Target, an integron gene cassette protein from Actinomycetes: MTHEVLRGVAWPYPDGQFPQHLGIVVHRTVLEGEEPARLVTHWDDGDWTMADGVNDPNGNAALVCVEHMVAMDDTLAPLATMPPGTQAWRWKSSDPWTIEPHEIEAQA

Starting binder, a nanobody (VHH) of 116 residues: QLQLVESGGGLVQAGGSMRLSCAASGSISNIAMGWHRQAPGKQRELVAAIRSGVTLYDDSVKGRFTISRDNTKNTVYLQMNSLKVEDTAVYYCARASLGTFKYDYWGQGTQVTVSS

Folding the sequences together gives this model.
């Protein structure tokens, strides 16, 4: 079950698909199927995270292969075309993803 | 520091309408904003939320309540129509931390009382 997880894979990915064994940090509630993925972030540094959006983001998370998560929820597969610095989000698992820049809070 | 100030509450007869406003001291663009309510003896519940023009409503208010915002005024509105006695509660404006739906910033609340 445990296998190598790739880090630092350059985007864009070939054929618009997540590379095999690409690492993604997933909040425990999503990984264990307690909550759907509601937030998927492709950070400026190239890392990926996935969370339910409603539970404490400082909770337990795990680094897993993204194909494991796609097998659980195939709506994740098209997100491979999200550039770094963007976030996909949805209110409910039945909603389409909304993709937008992942903004840093910068107020005067 | 971020502040949220609700206004517009009061007493209204069943079947009536009321509009709540929530003025934020900072930008609310691309941030989840929500209205929550708490009736006596009940837990606080989400009524409506909005982020980037996409809205979410509790089933009990669908078709009667409309959440909207004016980004130029950093203000979120809740238009409440066809009010019922069951809508009686303190209504709170809330703002999520950036990039989440975890509501970490709350106003002081405004009372809405619906009389039969």
């Amino acid at each position: 079950m445990t296998h190598e997880v790739l880090r630092g894979v350059a985007w864009p990915y070939p054929d618009g698909q997540f590379p095999q064994h690409l690492g993604i940090v997933v909040h425990r509630t999503v990984l264990e199927g307690e909550e759907p993925a509601r937030l998927v972030t492709h950070w400026d540094d190239g890392d990926w995270t996935m969370a339910d959006g409603v539970n404490d983001p400082n909770g337990n998370a795990a680094l897993v292969c993204v194909e494991h998560m796609v097998a659980m929820d195939d709506t994740l597969a098209p997100l491979a075309t999200m550039p770094p610095g963007t976030q996909a989000w949805r209110w409910k698992s039945s909603d389409p993803w909304t993709i937008e820049p992942h903004e840093i809070e910068a107020q005067a | 520091q971020l502040q949220l100030v609700e206004s517009g509450g009061g007493l209204v007869q069943a079947g009536g309408s009321m509009r709540l406003s929530c003025a934020a001291s900072g930008s609310i663009s691309n941030i989840a904003m929500g209205w929550h309510r708490q009736a006596p003896g009940k837990q606080r519940e989400l009524v409506a939320a909005i982020r980037s023009g996409v809205t979410l409503y509790d089933d009990s208010v669908k078709g009667r309540f409309t959440i909207s915002r004016d980004n130029t005024k950093n203000t979120v509105y809740l238009q409440m129509n066809s009010l019922k006695v069951e809508d009686t509660a303190v209504y709170y404006c809330a703002r999520a931390s950036l990039g989440t739906f975890k509501y970490d910033y709350w106003g002081q609340g405004t009372q809405v009382t619906v009389s039969s």

Residues are numbered sequentially along each chain, not by an antibody scheme. The site spans target strands carrying Arg38, Leu39, Gln87, Trp89 and Glu100, and loops carrying Gly53, Trp91 and Glu103. The binder's CDR2 loop lies against the two tryptophans, with its Arg51 forming a salt bridge to target Glu100, while CDR3 reaches target Arg38, Leu39 and Gly53.

All structures here are computed, so read each effect on binding as a prediction rather than a measurement. Each variant is made from the running best and compared with it, beginning with the starting binder. Swaps always name binder residues.

## Variant 1: Ile50→Tyr

Problem: If Ile50→Tyr were made, would you expect a stronger or weaker binder?

Solution: Much weaker, by prediction. Ile50 in CDR2 only grazes target Trp91, yet with tyrosine there is no reliable model of the complex. That slight contact does not explain so large a loss.

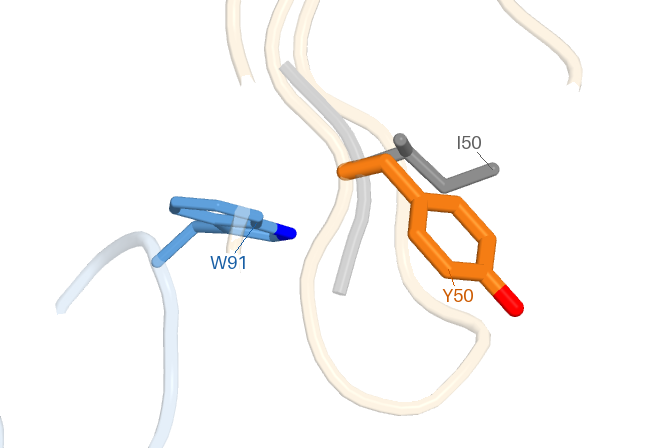
Ile50→Tyr is overlaid on the earlier pose near target Trp91, with the old side chain gray, the new one orange and the target blue. Dashes in these pictures mark polar contacts in a single prediction; the text goes by what most predictions agree on, which may be fewer bonds.

## Variant 2: Gly99→Arg

Problem: What happens to binding in the Gly99→Arg variant?

Solution: It likely drops sharply. Gly99 in CDR3 hydrogen-bonds through its backbone to target Gln87, whereas the arginine variant cannot be placed with confidence. Glycine may allow a close approach or a backbone bend that a large side chain prevents.

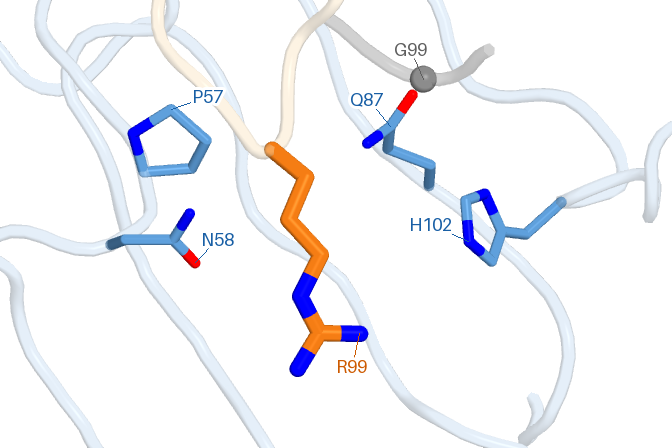
Gly99→Arg is overlaid on the earlier pose with target Pro57, Asn58, Gln87 and His102.

## Variant 3: Phe101→Tyr

Problem: How does Phe101→Tyr change affinity for the target?

Solution: It is predicted to lower it greatly. Phe101 in CDR3 nestles among target Arg38, Leu39, Gly53, Trp89, Arg90 and Trp91, and shares a backbone hydrogen bond with Gly53. Tyrosine adds only a hydroxyl, but no dependable pose remains, suggesting that this pocket has no room or partner for a polar tip.

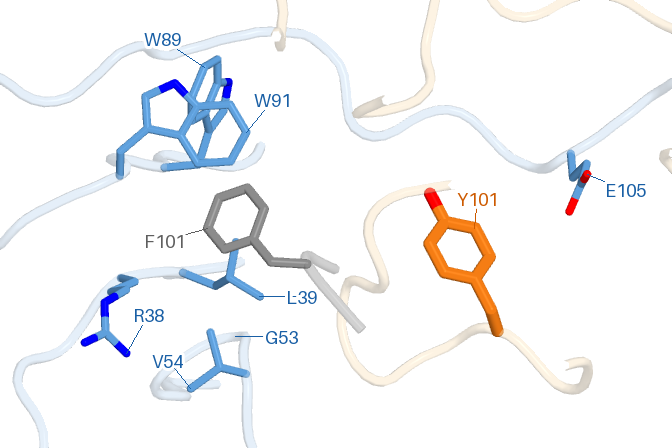
Phe101→Tyr is overlaid on the earlier pose among target Arg38, Leu39, Trp89 and Trp91.

## Variant 4: Lys102→Tyr

Problem: Is there any binding benefit from Lys102→Tyr?

Solution: Yes, a predicted benefit, and this becomes the running best. Lys102 in CDR3 hardly reaches target Gly53. Tyr102 makes a backbone-to-backbone hydrogen bond with it and lies along target Asn55, Asp56 and Pro57, while binder Thr100 gains contact with target Leu39. A broad ring probably covers this loop better than a flexible, charged chain does.

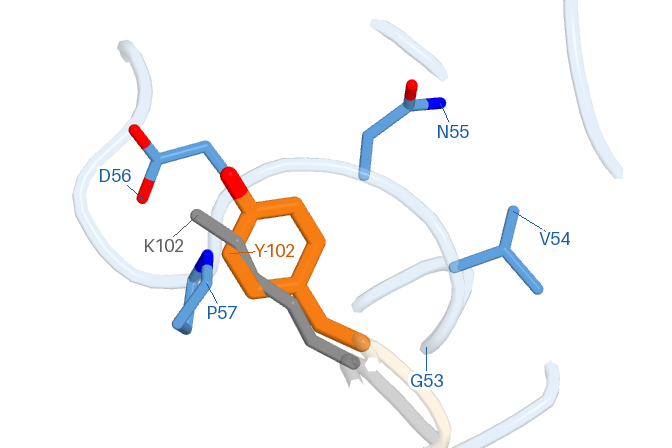
Lys102→Tyr is shown beside target Gly53 through Pro57.

## Variant 5: Ala49→Pro

Problem: Would the Ala49→Pro variant be a stronger or a weaker candidate for binding the target?

Solution: Far weaker, the prediction suggests. Ala49 in CDR2 rests against target Trp91, and with proline the binding arrangement becomes uncertain. Proline restricts the backbone and lacks an amide hydrogen, so it may distort the segment that faces this tryptophan.

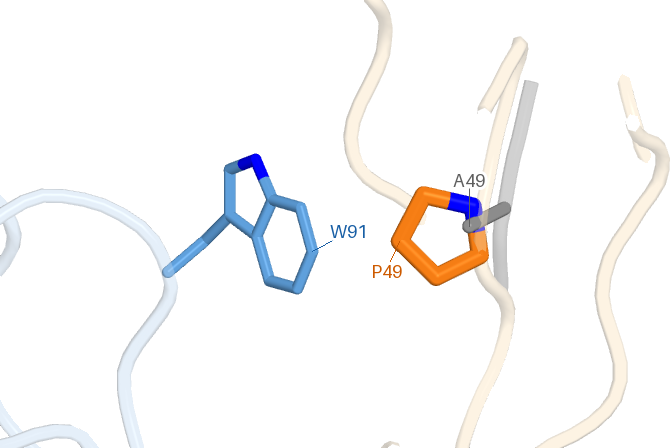
Ala49→Pro is shown beside target Trp91.

## Variant 6: Phe101→Asp

Problem: Phe101→Asp: keep or toss, binding-wise?

Solution: Toss; predicted binding worsens severely. The ring that sits between target Arg38, Leu39 and the tryptophans is gone, and no convincing pose emerges. Even with an arginine nearby, burying a small charged group in this pocket is probably costly.

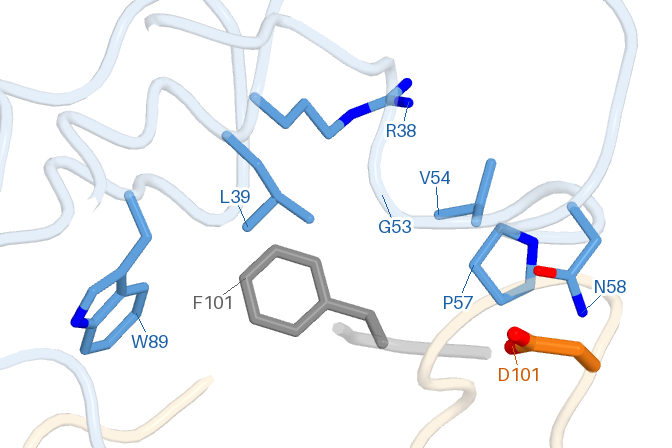
Phe101→Asp is overlaid on the earlier pose with target Arg38, Leu39, Gly53 and Trp89.

## Variant 7: Phe101→Ile

Problem: If Phe101→Ile were made, would you call the result a stronger or weaker binder?

Solution: Weaker, as modelled. Isoleucine still meets target Arg38, Gly53 and Trp91, and binder Tyr102 picks up target Val54. However, position 101 loses target Leu39, Trp89 and Arg90, along with its backbone hydrogen bond to Gly53. Branching next to the backbone may disturb that bond.

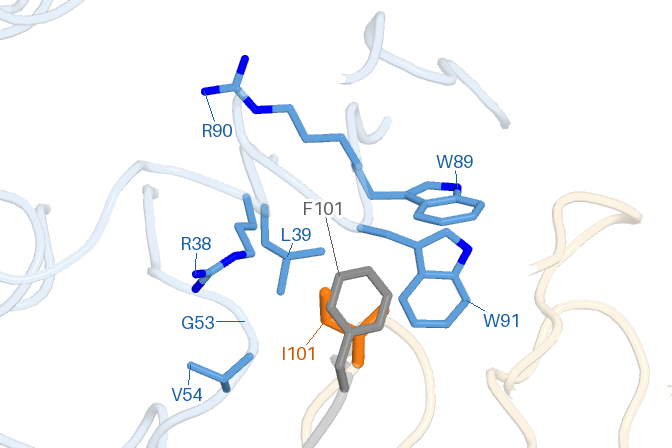
Phe101→Ile is shown among target Arg38, Gly53, Trp89 and Trp91.

## Variant 8: Tyr102→Asn

Problem: What happens to binding in the Tyr102→Asn variant?

Solution: It is expected to fall steeply. Tyr102 covers target Asn55 through Pro57 and bonds to the backbone of Gly53, while the asparagine variant has no trustworthy placement. Asparagine offers the same backbone groups, so the missing ring surface is the likely cause.

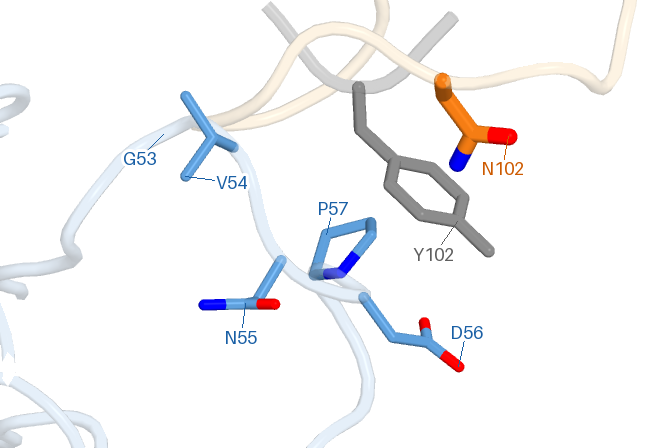
Tyr102→Asn is overlaid on the earlier pose beside target Gly53 through Pro57.

## Variant 9: Val54→Met

Problem: How does Val54→Met change affinity for the target?

Solution: It lowers predicted affinity a great deal. The binder's Val54, in CDR2, leans on target Trp89 and hydrogen-bonds through its backbone to target Trp91. Methionine leaves the pose unresolved, perhaps because a longer side chain cannot fit while the backbone stays this close.

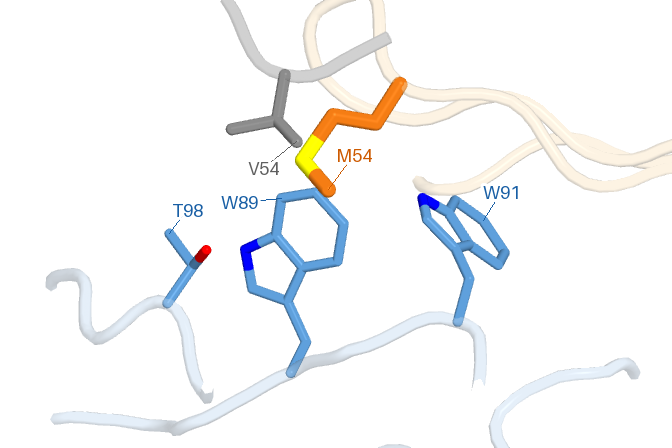
Val54→Met is shown with target Trp89, Trp91 and Thr98.

## Variant 10: Phe101→His

Problem: Does Phe101→His bring any binding benefit?

Solution: None; it is a large predicted liability. Phenylalanine fills the pocket by target Arg38 and Trp91, whereas histidine yields no reliable complex. Together with tyrosine and aspartate, this suggests that the pocket disfavors polar groups, even on an aromatic ring.

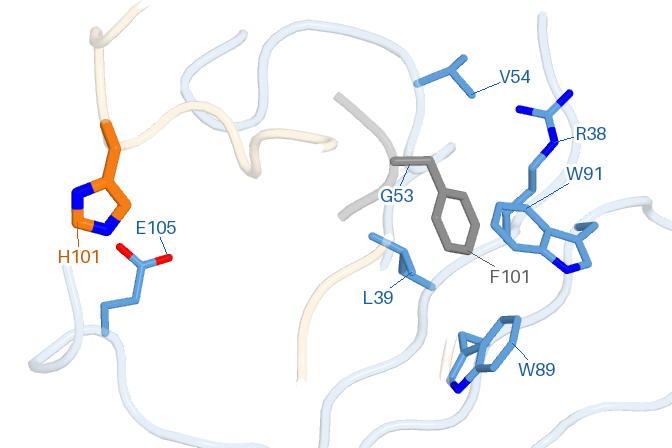
Phe101→His is overlaid on the earlier pose among target Arg38, Leu39, Trp89 and Trp91.

## Variant 11: Ser52→Arg

Problem: Would the Ser52→Arg variant be a stronger or a weaker candidate?

Solution: Much weaker, according to the prediction. Ser52 in CDR2 hydrogen-bonds to target Glu100. Arginine could in principle pair with that acid, but the variant finds no clear pose. Binder Arg51 already makes that salt bridge, so a second long, positive side chain may crowd or repel it.

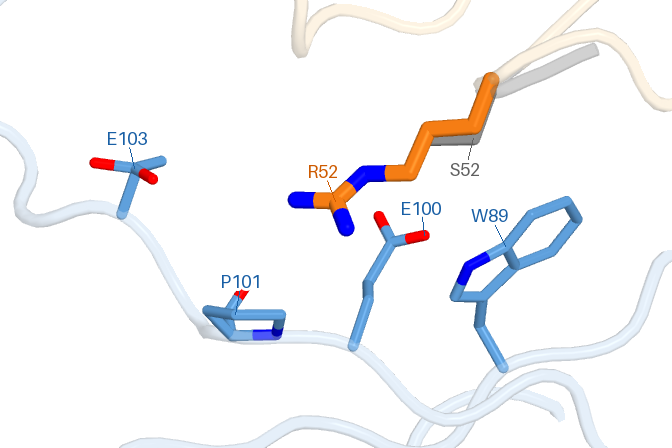
Ser52→Arg is overlaid on the earlier pose with target Trp89, Glu100, Pro101 and Glu103.

## Variant 12: Phe101→Leu

Problem: Phe101→Leu: keep or toss?

Solution: Keep; predicted binding improves, and Leu101 joins Tyr102 in the running best. Leucine touches less of the pocket than phenylalanine but retains target Arg38, Trp91 and the backbone hydrogen bond with Gly53. Binder Tyr102 also gains target Val54, though it does so with isoleucine too.

Leucine is nonpolar and branches farther from the backbone than isoleucine, which may be why the hydrogen bond survives. The contacts do not fully explain its advantage over phenylalanine.

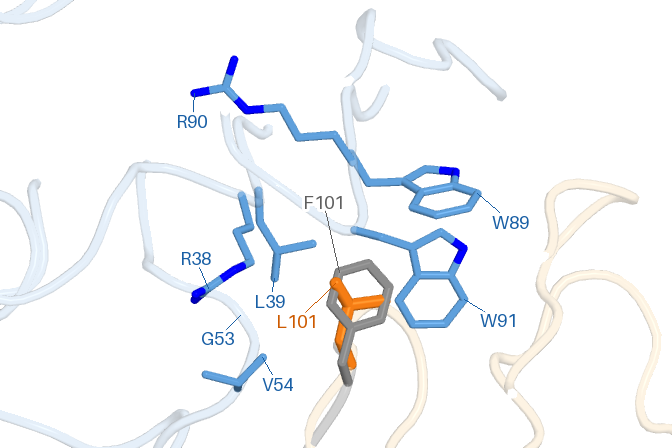
Phe101→Leu is shown among target Arg38, Gly53, Val54 and Trp91.

## Variant 13: Ile31→Tyr

Problem: If Ile31→Tyr were made, would the binder be stronger or weaker?

Solution: Stronger, as computed, so the running best takes on this swap as well. Ile31 in CDR1 has no consistent contact with the target, while Tyr31 hydrogen-bonds to target Glu105. Tyrosine's extra reach and hydroxyl plausibly suit this acidic loop, to which isoleucine's side chain can offer no hydrogen bond.

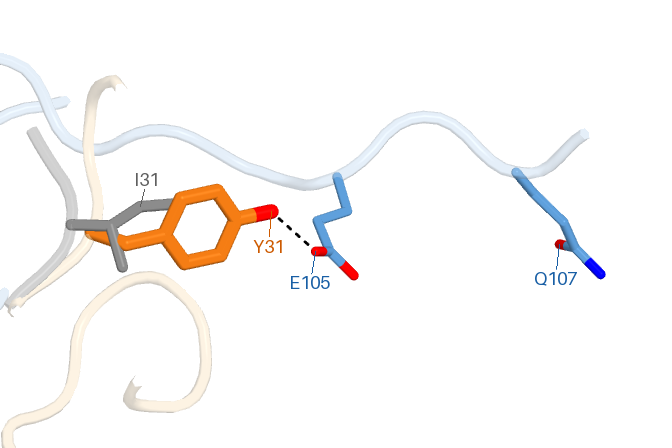
Ile31→Tyr is shown with target Glu105 and Gln107.

## Variant 14: Leu56→Tyr

Problem: What happens to binding in the Leu56→Tyr variant?

Solution: It is predicted to stay about the same, and the running best keeps leucine. Leu56 in CDR2 sits against target Trp91. Tyrosine preserves that contact and adds target Lys92, so the position seems to have room for a ring without profiting from it.

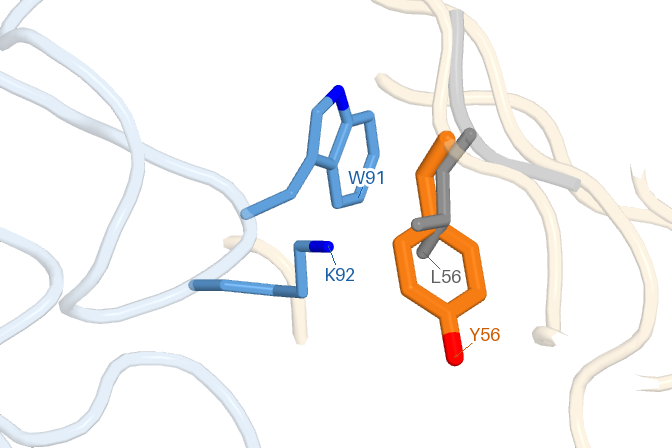
Leu56→Tyr is shown beside target Trp91 and Lys92.

## Variant 15: Val54→Arg

Problem: How does Val54→Arg change affinity for the target?

Solution: Modelled affinity falls sharply. Arginine still touches target Trp89 and adds a hydrogen bond to target Thr98, but the backbone bond to Trp91 disappears, and binder Thr100 loses target Leu39. As with methionine, a long side chain appears to disrupt the close fit that valine allows.

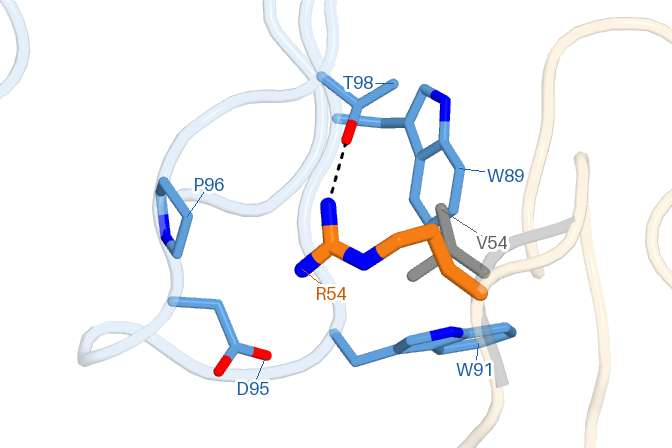
Val54→Arg is shown with target Trp89, Trp91 and Thr98.

## Variant 16: Gly99→Leu

Problem: Is there any binding benefit from Gly99→Leu?

Solution: None; it carries a heavy predicted cost. Leucine reaches target Trp43 but gives up the backbone hydrogen bond to target Gln87. Binder Leu101 trades its packing against target Arg38 for Gly53, and binder Tyr102 loses target Val54. Taken with the arginine result, this suggests that bulk here displaces CDR3.

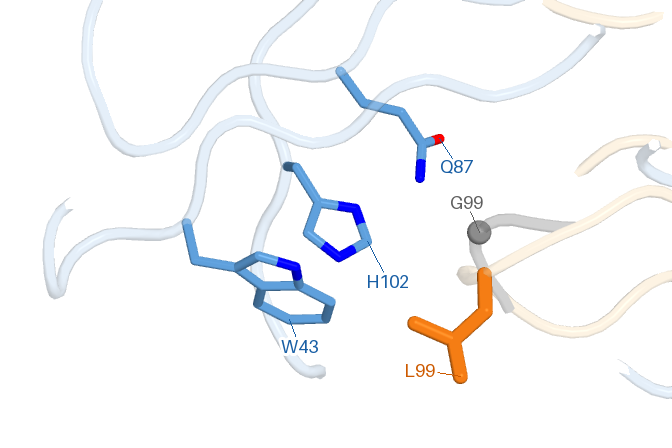
Gly99→Leu is shown with target Trp43, Gln87 and His102.

## Variant 17: Thr100→Leu

Problem: Would the Thr100→Leu variant be a stronger or a weaker candidate?

Solution: Far weaker, by prediction. Thr100 in CDR3 touches only target Leu39. Leu100 adds target Arg38, Trp89 and Trp91 and a backbone hydrogen bond with Gly53, contacts typical of binder position 101. Binder Leu101 gains target Val54, while binder Leu98 leaves target Glu103, Ile104 and Glu105 for Pro57. CDR3 seems to slide along the site, sacrificing more than it gains.

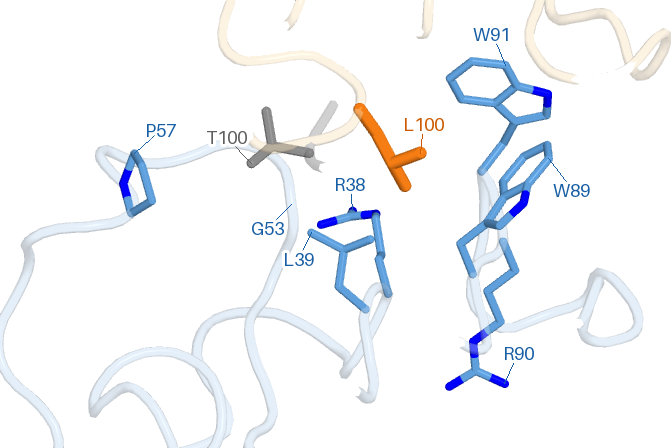
Thr100→Leu is shown among target Arg38, Leu39, Gly53, Trp89 and Trp91.

## The overall best

Variant 13, carrying Ile31→Tyr/Phe101→Leu/Lys102→Tyr, ranks highest. It is predicted to bind far better than the starting binder, and its interface is modelled with confidence.

Its sequence: QLQLVESGGGLVQAGGSMRLSCAASGSISNYAMGWHRQAPGKQRELVAAIRSGVTLYDDSVKGRFTISRDNTKNTVYLQMNSLKVEDTAVYYCARASLGTLYYDYWGQGTQVTVSS

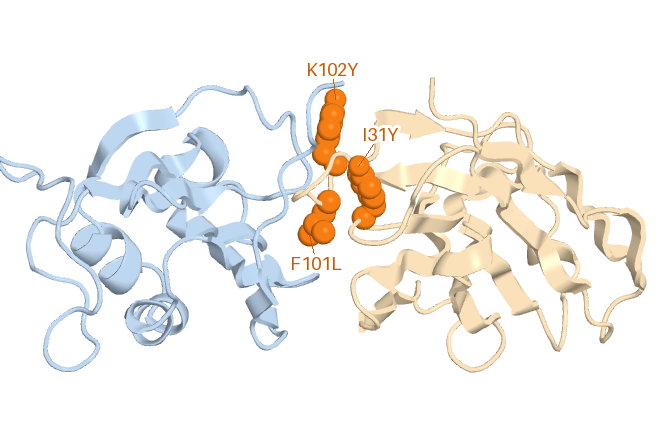
The whole final complex shows the target in pale blue and the binder in pale orange, with the side chains that differ from the start as orange spheres.

## What this target wants

In CDR3, the predictions favor side chains that let binder positions 101 and 102 both hydrogen-bond to the backbone of target Gly53. Position 101 prefers a nonpolar residue against target Arg38 and Trp91: leucine first, then phenylalanine, then isoleucine. Position 102 prefers tyrosine along target Val54 through Pro57. Binder Gly99 and Thr100 appear to keep the loop aligned, with Leu98 against target Glu103 through Glu105. From CDR1, Tyr31 supplies a hydrogen bond to that same Glu105.

In CDR2, the predictions favor compact residues: Ala49 and Val54 against the target's tryptophans, and Ser52 at target Glu100. Binder Arg51, never varied here, links target Gln87, both tryptophans and Glu100. Position 50 prefers isoleucine to tyrosine, while position 56 accepts leucine or tyrosine.

The predictions argue against polar or charged side chains at binder position 101, asparagine at 102, proline at 49, leucine at 100, and long or bulky residues at 52, 54 and 99. They also disfavor new contacts that come at the price of an existing backbone hydrogen bond or of the alignment of CDR3.